# Reading a minibinder's interface with a Streptomyces NERD domain protein

The starting design is a 94-residue minibinder. Its second strand pairs with a strand of the target, a NERD domain-containing protein from Streptomyces, while two helices lie against neighbouring surfaces. All structures and binding outcomes here come from computational prediction, not experiment.

Target sequence: MPIGTTHLLVAELRGDLLVPWGPIQNGQAPEQAAQNVLLGTPSGVPVFRRVAVDWVQMRRRQIFTHVVATKPLTRADTAPLTYRDGRADLCVLPTARATLALPAPARARVRAGLKALADGEMAYLEAGIVSRTESTRPSG

Starting binder: SEEEEIEFSEAELQKEYDKEESKFYKEEEPSPEELEEELRELEEIAEKLSRKLGNGVIIYQREMKLPDPNGREYIMEQEGDNYRFRARPREEEQ

Each design is made from, and compared with, the best so far, called the incumbent. Substitutions are always in the binder.

## The central strand and its neighbours

What would you anticipate for binding from G54S+Y60G?

Prediction: Essentially no change, so the starting design stays. The binder's Tyr60 packs against target Val19, Trp21, Thr65 and Val67, whereas glycine only grazes the site. Ser54 makes no lasting contact. The large ring appears dispensable despite its contacts.

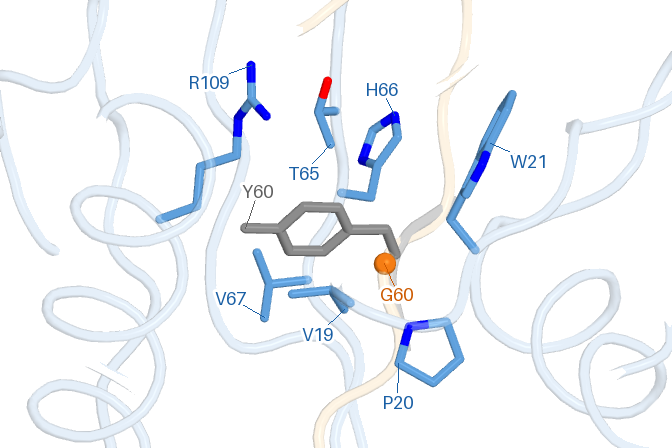
Y60G near target Val19, Trp21 and Val67, with the old side chain gray, the new one orange and target residues blue. Each close-up shows one of several predicted models, with close polar atoms joined by dashes; the text goes by what most predictions agree on, which may be fewer bonds.

Does L49I+G56V+Y60L improve predicted binding?

Prediction: Yes, and it becomes the incumbent. The binder's Leu60 keeps the hydrophobic contacts with target Val19, Trp21 and Val67 but no longer reaches Arg109. Binder Val56 settles against target Pro72, and Ile49 keeps leucine's partners, target Leu114, Leu117 and Ala118. Better nonpolar fit is plausible, though no one substitution can take the credit.

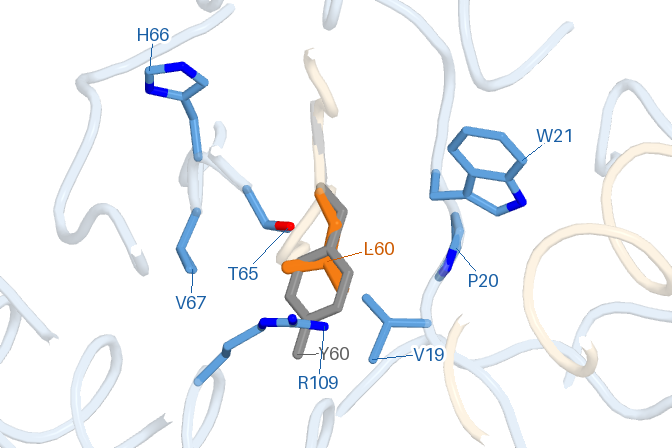
Y60L among target Val19, Trp21, Thr65 and Val67.

Does I49L+L66E+D68A retain less predicted affinity than the incumbent?

Prediction: Yes, it retains less. Binder Leu49 keeps its contacts and adds target Thr5, Glu66 packs on target Arg60 and Arg61, and position 68 remains out of steady contact. These contacts do not explain the decline.

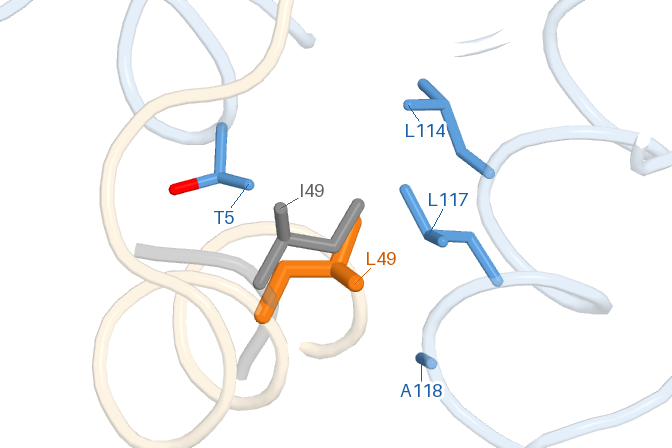
I49L beside target Thr5, Leu114, Leu117 and Ala118.

How would L53H+R62L affect complex formation?

Prediction: It is about unaffected, and the incumbent stays. Binder His53 keeps target Phe48 and Leu117 and adds Pro72. The pose shifts: binder Leu62 leaves arginine's place by target Trp21 for Ala33, Ala34 and Val68, pairing its backbone with His66. New contacts seem merely to replace old ones.

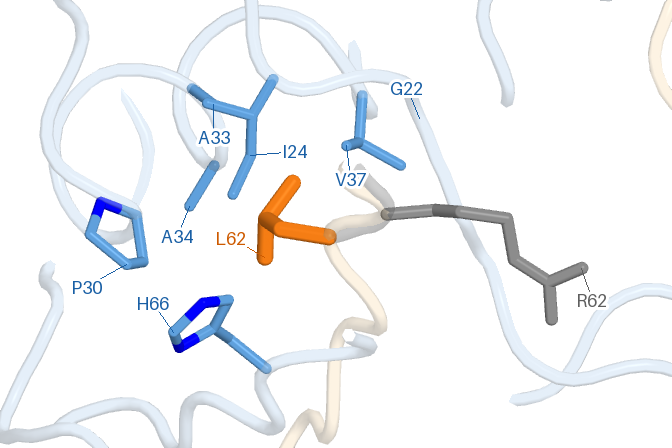
R62L near target Ile24, Ala33, Ala34 and His66.

Does L42Q+A46L+Q61E leave predicted affinity intact?

Prediction: No, it drops sharply, and no reliable bound structure emerges. In the incumbent, binder Leu42 rests on target Ala96, Thr99 and Leu100, Ala46 on Thr95, and Gln61 among Ile24, Pro30, Ala33 and Ala34. Added polarity at 42, bulk at 46 or charge at 61 could each be responsible.

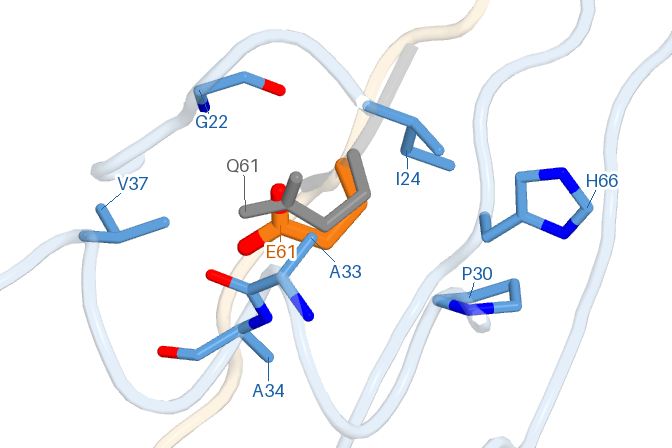
Q61E at target Ile24, Pro30, Ala33 and Ala34.

## The flanking helices

What would you expect for binding from A11L+K52Q?

Prediction: A decline. Binder Ala11 packs on target Leu18 and hydrogen-bonds through its backbone to Asp85. Leu11 loses both, and neighbouring contacts loosen, perhaps because leucine is too large here. Binder position 52 is marginal with either residue.

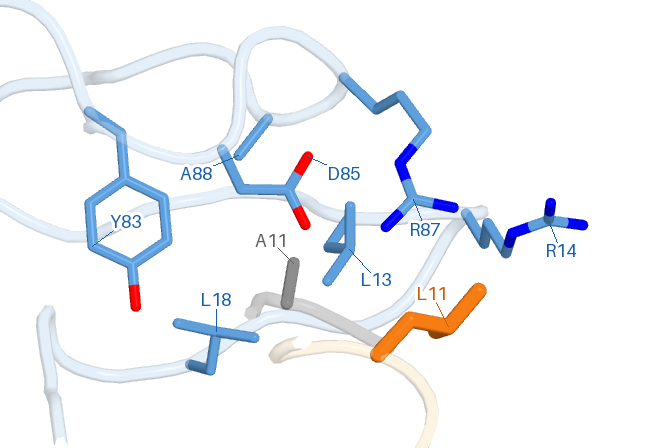
A11L near target Leu13, Leu18 and Asp85.

Is L13Q+Y25A+L53F predicted to improve binding?

Prediction: No, it makes binding worse. Binder Tyr25 hydrogen-bonds to target Asp54 and Arg109 while packing on Val56 and Pro105, and alanine does none of this. Binder Gln13 and Phe53 keep their predecessors' partners, making the lost tyrosine the likeliest cause.

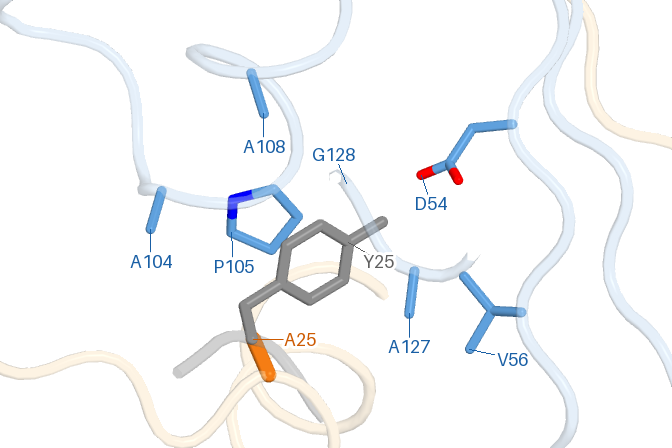
Y25A near target Asp54, Val56 and Pro105.

Does D18S+L42F retain less predicted affinity than the incumbent?

Prediction: Yes, far less, and the complex cannot be modelled with confidence. The substitutions replace binder Asp18, against target Pro103, and Leu42, against target Ala96, Thr99, Leu100 and Arg111. Both designs replacing Leu42 fare very badly, suggesting a need for leucine's shape and nonpolarity, although neither isolates it.

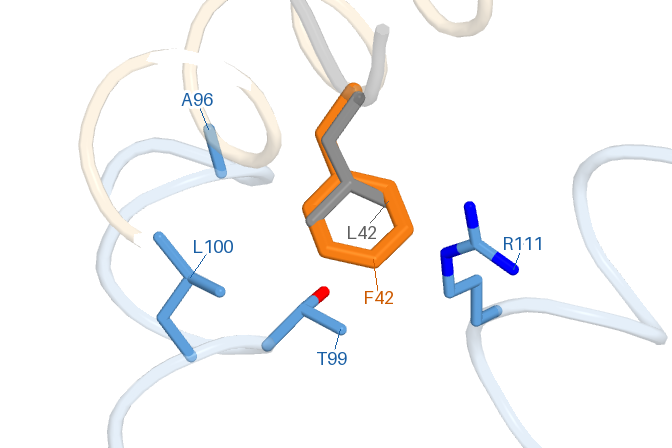
L42F against target Ala96, Thr99, Leu100 and Arg111.

## The patch around target Ala33 and Ala34

What does R62M+N82L do to complex formation?

Prediction: It leaves it about the same, so neither substitution is kept. As with leucine, the pose shifts and binder Met62 lands on target Ile24, Ala33 and Ala34. Binder Val57 loses a backbone bond to target Thr70, and Leu82 only brushes target Arg87. This patch seems to attract nonpolar side chains, but reaching it from position 62 brings no net gain.

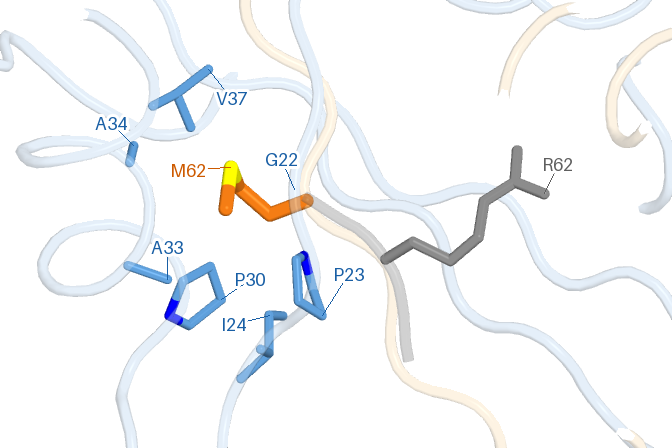
R62M near target Ile24, Ala33, Ala34 and Val37.

Does D18F+Q61L leave predicted affinity unchanged?

Prediction: No, it increases, and both substitutions carry forward. Binder Leu61 occupies that same patch, keeping glutamine's contacts and adding target Val68. Binder Phe18 extends from target Pro103 to Pro105 and Ala106. Each puts a hydrophobic side chain on a largely nonpolar surface, so either or both may help.

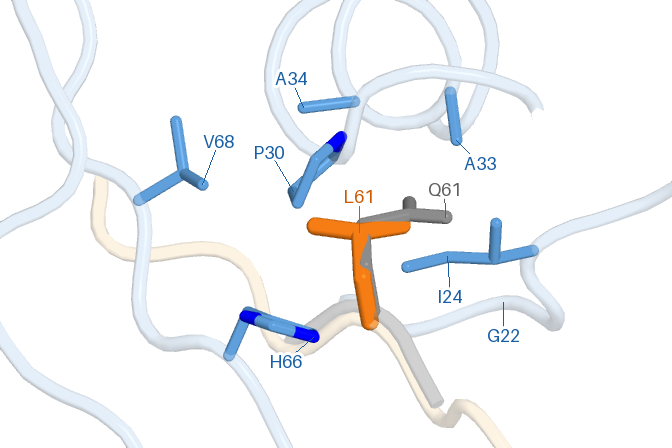
Q61L among target Ile24, Pro30, Ala33, Ala34 and Val68.

## Along the first helix

What binding outcome would you anticipate from K15H+E28D+L53F?

Prediction: A decline. Binder His15 replaces lysine's salt bridge to target Asp16 with a hydrogen bond. Binder Phe53 loses leucine's packing on target Phe48 and Leu117, while position 28 makes no steady contact either way. Either loss could matter.

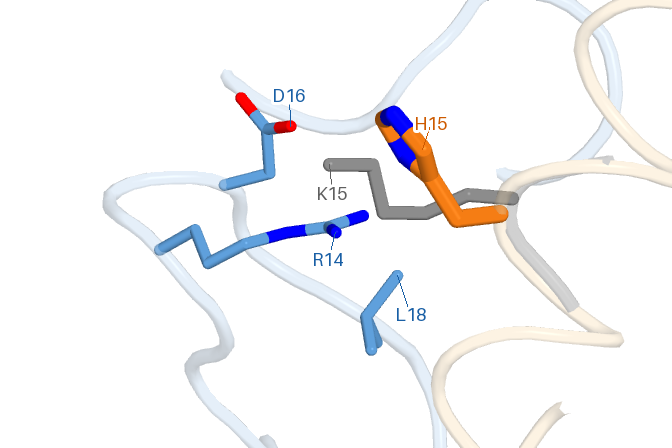
K15H beside target Arg14, Asp16 and Leu18.

Does F18Y+I49M improve predicted binding?

Prediction: No, it worsens it. Binder Tyr18 keeps phenylalanine's partners, but Met49 loses target Leu114, Leu117 and Ala118, and binder Leu53 leaves target Phe48. Loosened packing along the second helix is the more apparent explanation.

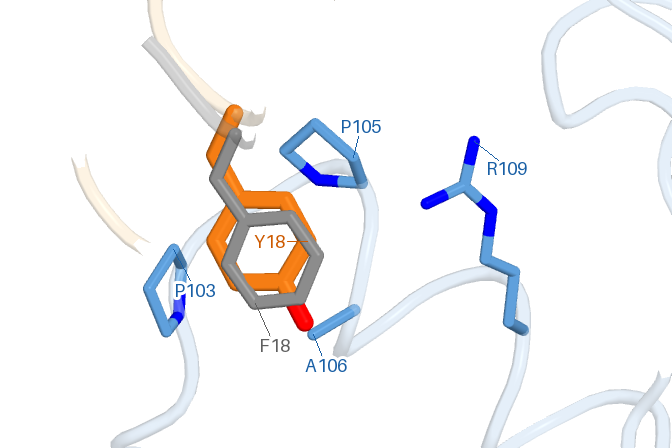
F18Y against target Pro103, Pro105 and Ala106.

Does E20M+P67F retain less predicted affinity than the incumbent?

Prediction: No, it holds more and takes over as incumbent. Binder Met20 gives up a salt bridge to target Arg61 but packs on Met58, Arg61 and Ile63, and binder Glu16 now supplies the bridge. Binder Phe67 packs on target Arg60 and Gln62 and forms backbone hydrogen bonds with Arg60. Unlike proline, it has an amide hydrogen to donate. Together these gains seem to outweigh lost contacts with target Asp85.

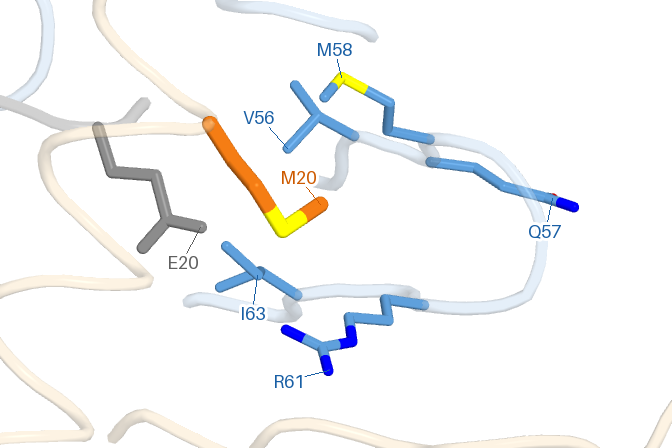
E20M beside target Met58, Arg61 and Ile63.

## The strand and surrounding loops

How would L60E+Y83S affect complex formation?

Prediction: It is disfavoured. Binder Glu60 gains a salt bridge to target Arg109 but loses Val67, and binder Tyr25 loses its hydrogen bond to that arginine. Binder Ser83 forfeits tyrosine's packing on target Pro23. Since glycine was tolerated at 60, placing charge among nonpolar residues may cost more than lost packing does, though Ser83 could also be to blame.

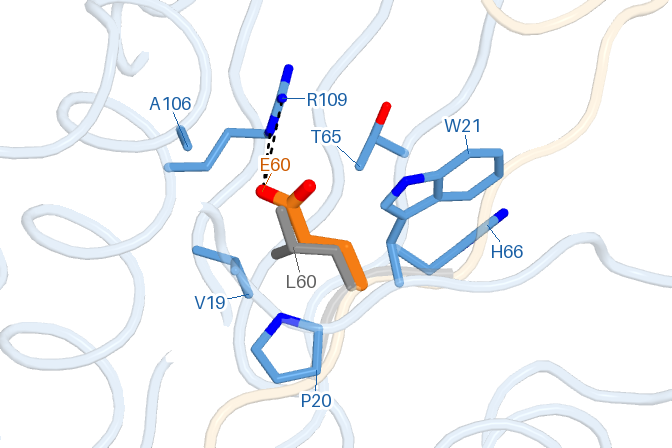
L60E near target Val19, Trp21 and Arg109.

Does E10Y+F24W+K26E leave predicted affinity intact?

Prediction: No, it drops greatly. Binder Tyr10 trades a salt bridge to target Arg84 for packing on Trp21, Pro23 and Arg84. Binder Trp24 adds target Met58, but neighbouring Tyr25 loses target Val56, and Glu26 has no steady partner. Crowding and the lost bridge may contribute, but the contacts hardly account for so large a fall.

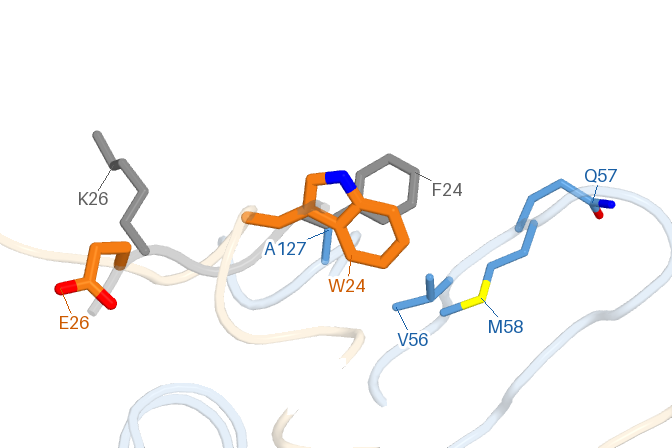
F24W+K26E near target Val56, Gln57 and Met58.

What would you expect for binding from E16D+F67L?

Prediction: A decline. The binder's shorter Asp16 keeps the salt bridge to target Arg61 but no longer packs on it. Binder Leu67 retains its packing partners yet loses one hydrogen bond to target Arg60. The larger side chains may fit this edge more snugly.

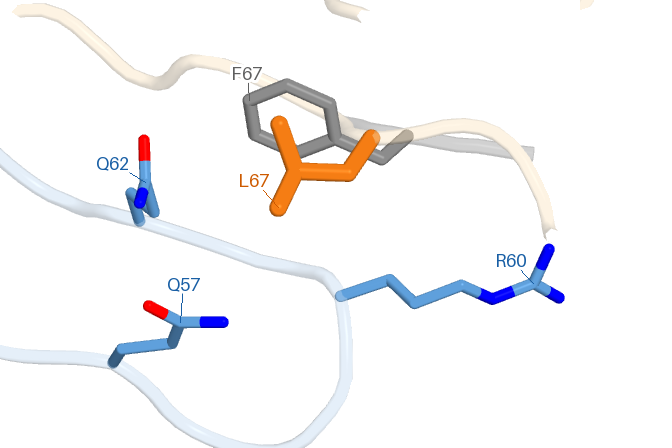
F67L beside target Gln57, Arg60 and Gln62.

Is Q14K+V57S predicted to improve binding?

Prediction: Yes, and both are kept. Binder Lys14 still packs on target Trp21 and adds a salt bridge to Asp85, despite nearby Arg87. Binder Ser57 exchanges valine's packing for a hydrogen bond to the backbone of target Leu9, preserving its bonds to Thr70. Either new polar pairing could explain the gain.

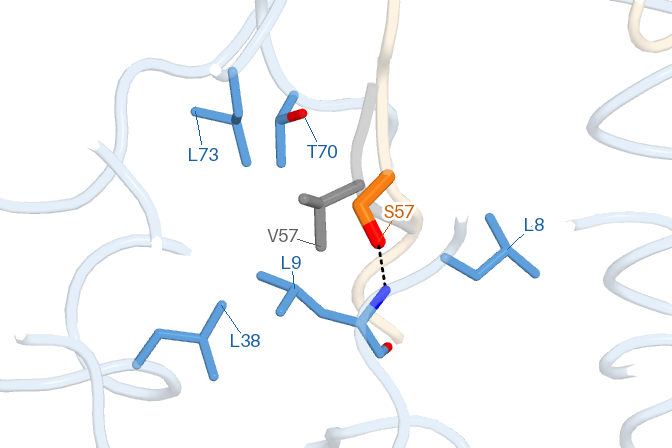
V57S near target Leu9, Thr70 and Leu73.

## What this target wants from a binder

The best design combines Q14K+D18F+E20M+L49I+G56V+V57S+Y60L+Q61L+P67F. It is predicted to bind far better than the start, with a confidently modelled interface.

Final binder: SEEEEIEFSEAELKKEYFKMESKFYKEEEPSPEELEEELRELEEIAEKISRKLGNVSIILLREMKLFDPNGREYIMEQEGDNYRFRARPREEEQ

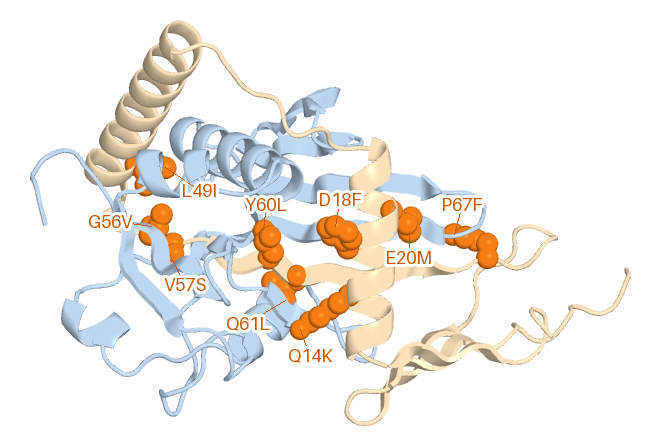
The final complex, with the target pale blue, the binder pale orange and side chains that differ from the start as orange spheres.

The predictions favour a binder strand paired with the target's backbone, with leucines at 60 and 61 facing the nonpolar patches around target Trp21 and Ala33. On the second helix, they favour binder Leu42 against target Leu100, Ile49 against Leu114 and Leu117, and Leu53 against Phe48. Binder Met20 and Phe67 cover the region around target Met58 and Arg60. Binder Phe18 is carried along too, though its contacts do not persist in the final model.

Polar groups are favoured where they have a partner: binder Tyr25 with target Asp54 and Arg109, Ser57 with the Leu9 backbone, and Glu10, Lys14 and Glu16 with Arg84, Asp85 and Arg61, respectively.

The predictions argue against acidic residues at binder positions 60 and 61, replacing Leu42, stripping Tyr25, and added bulk at 11, 24 or 53. Because substitutions come in groups, each of these assignments remains an inference.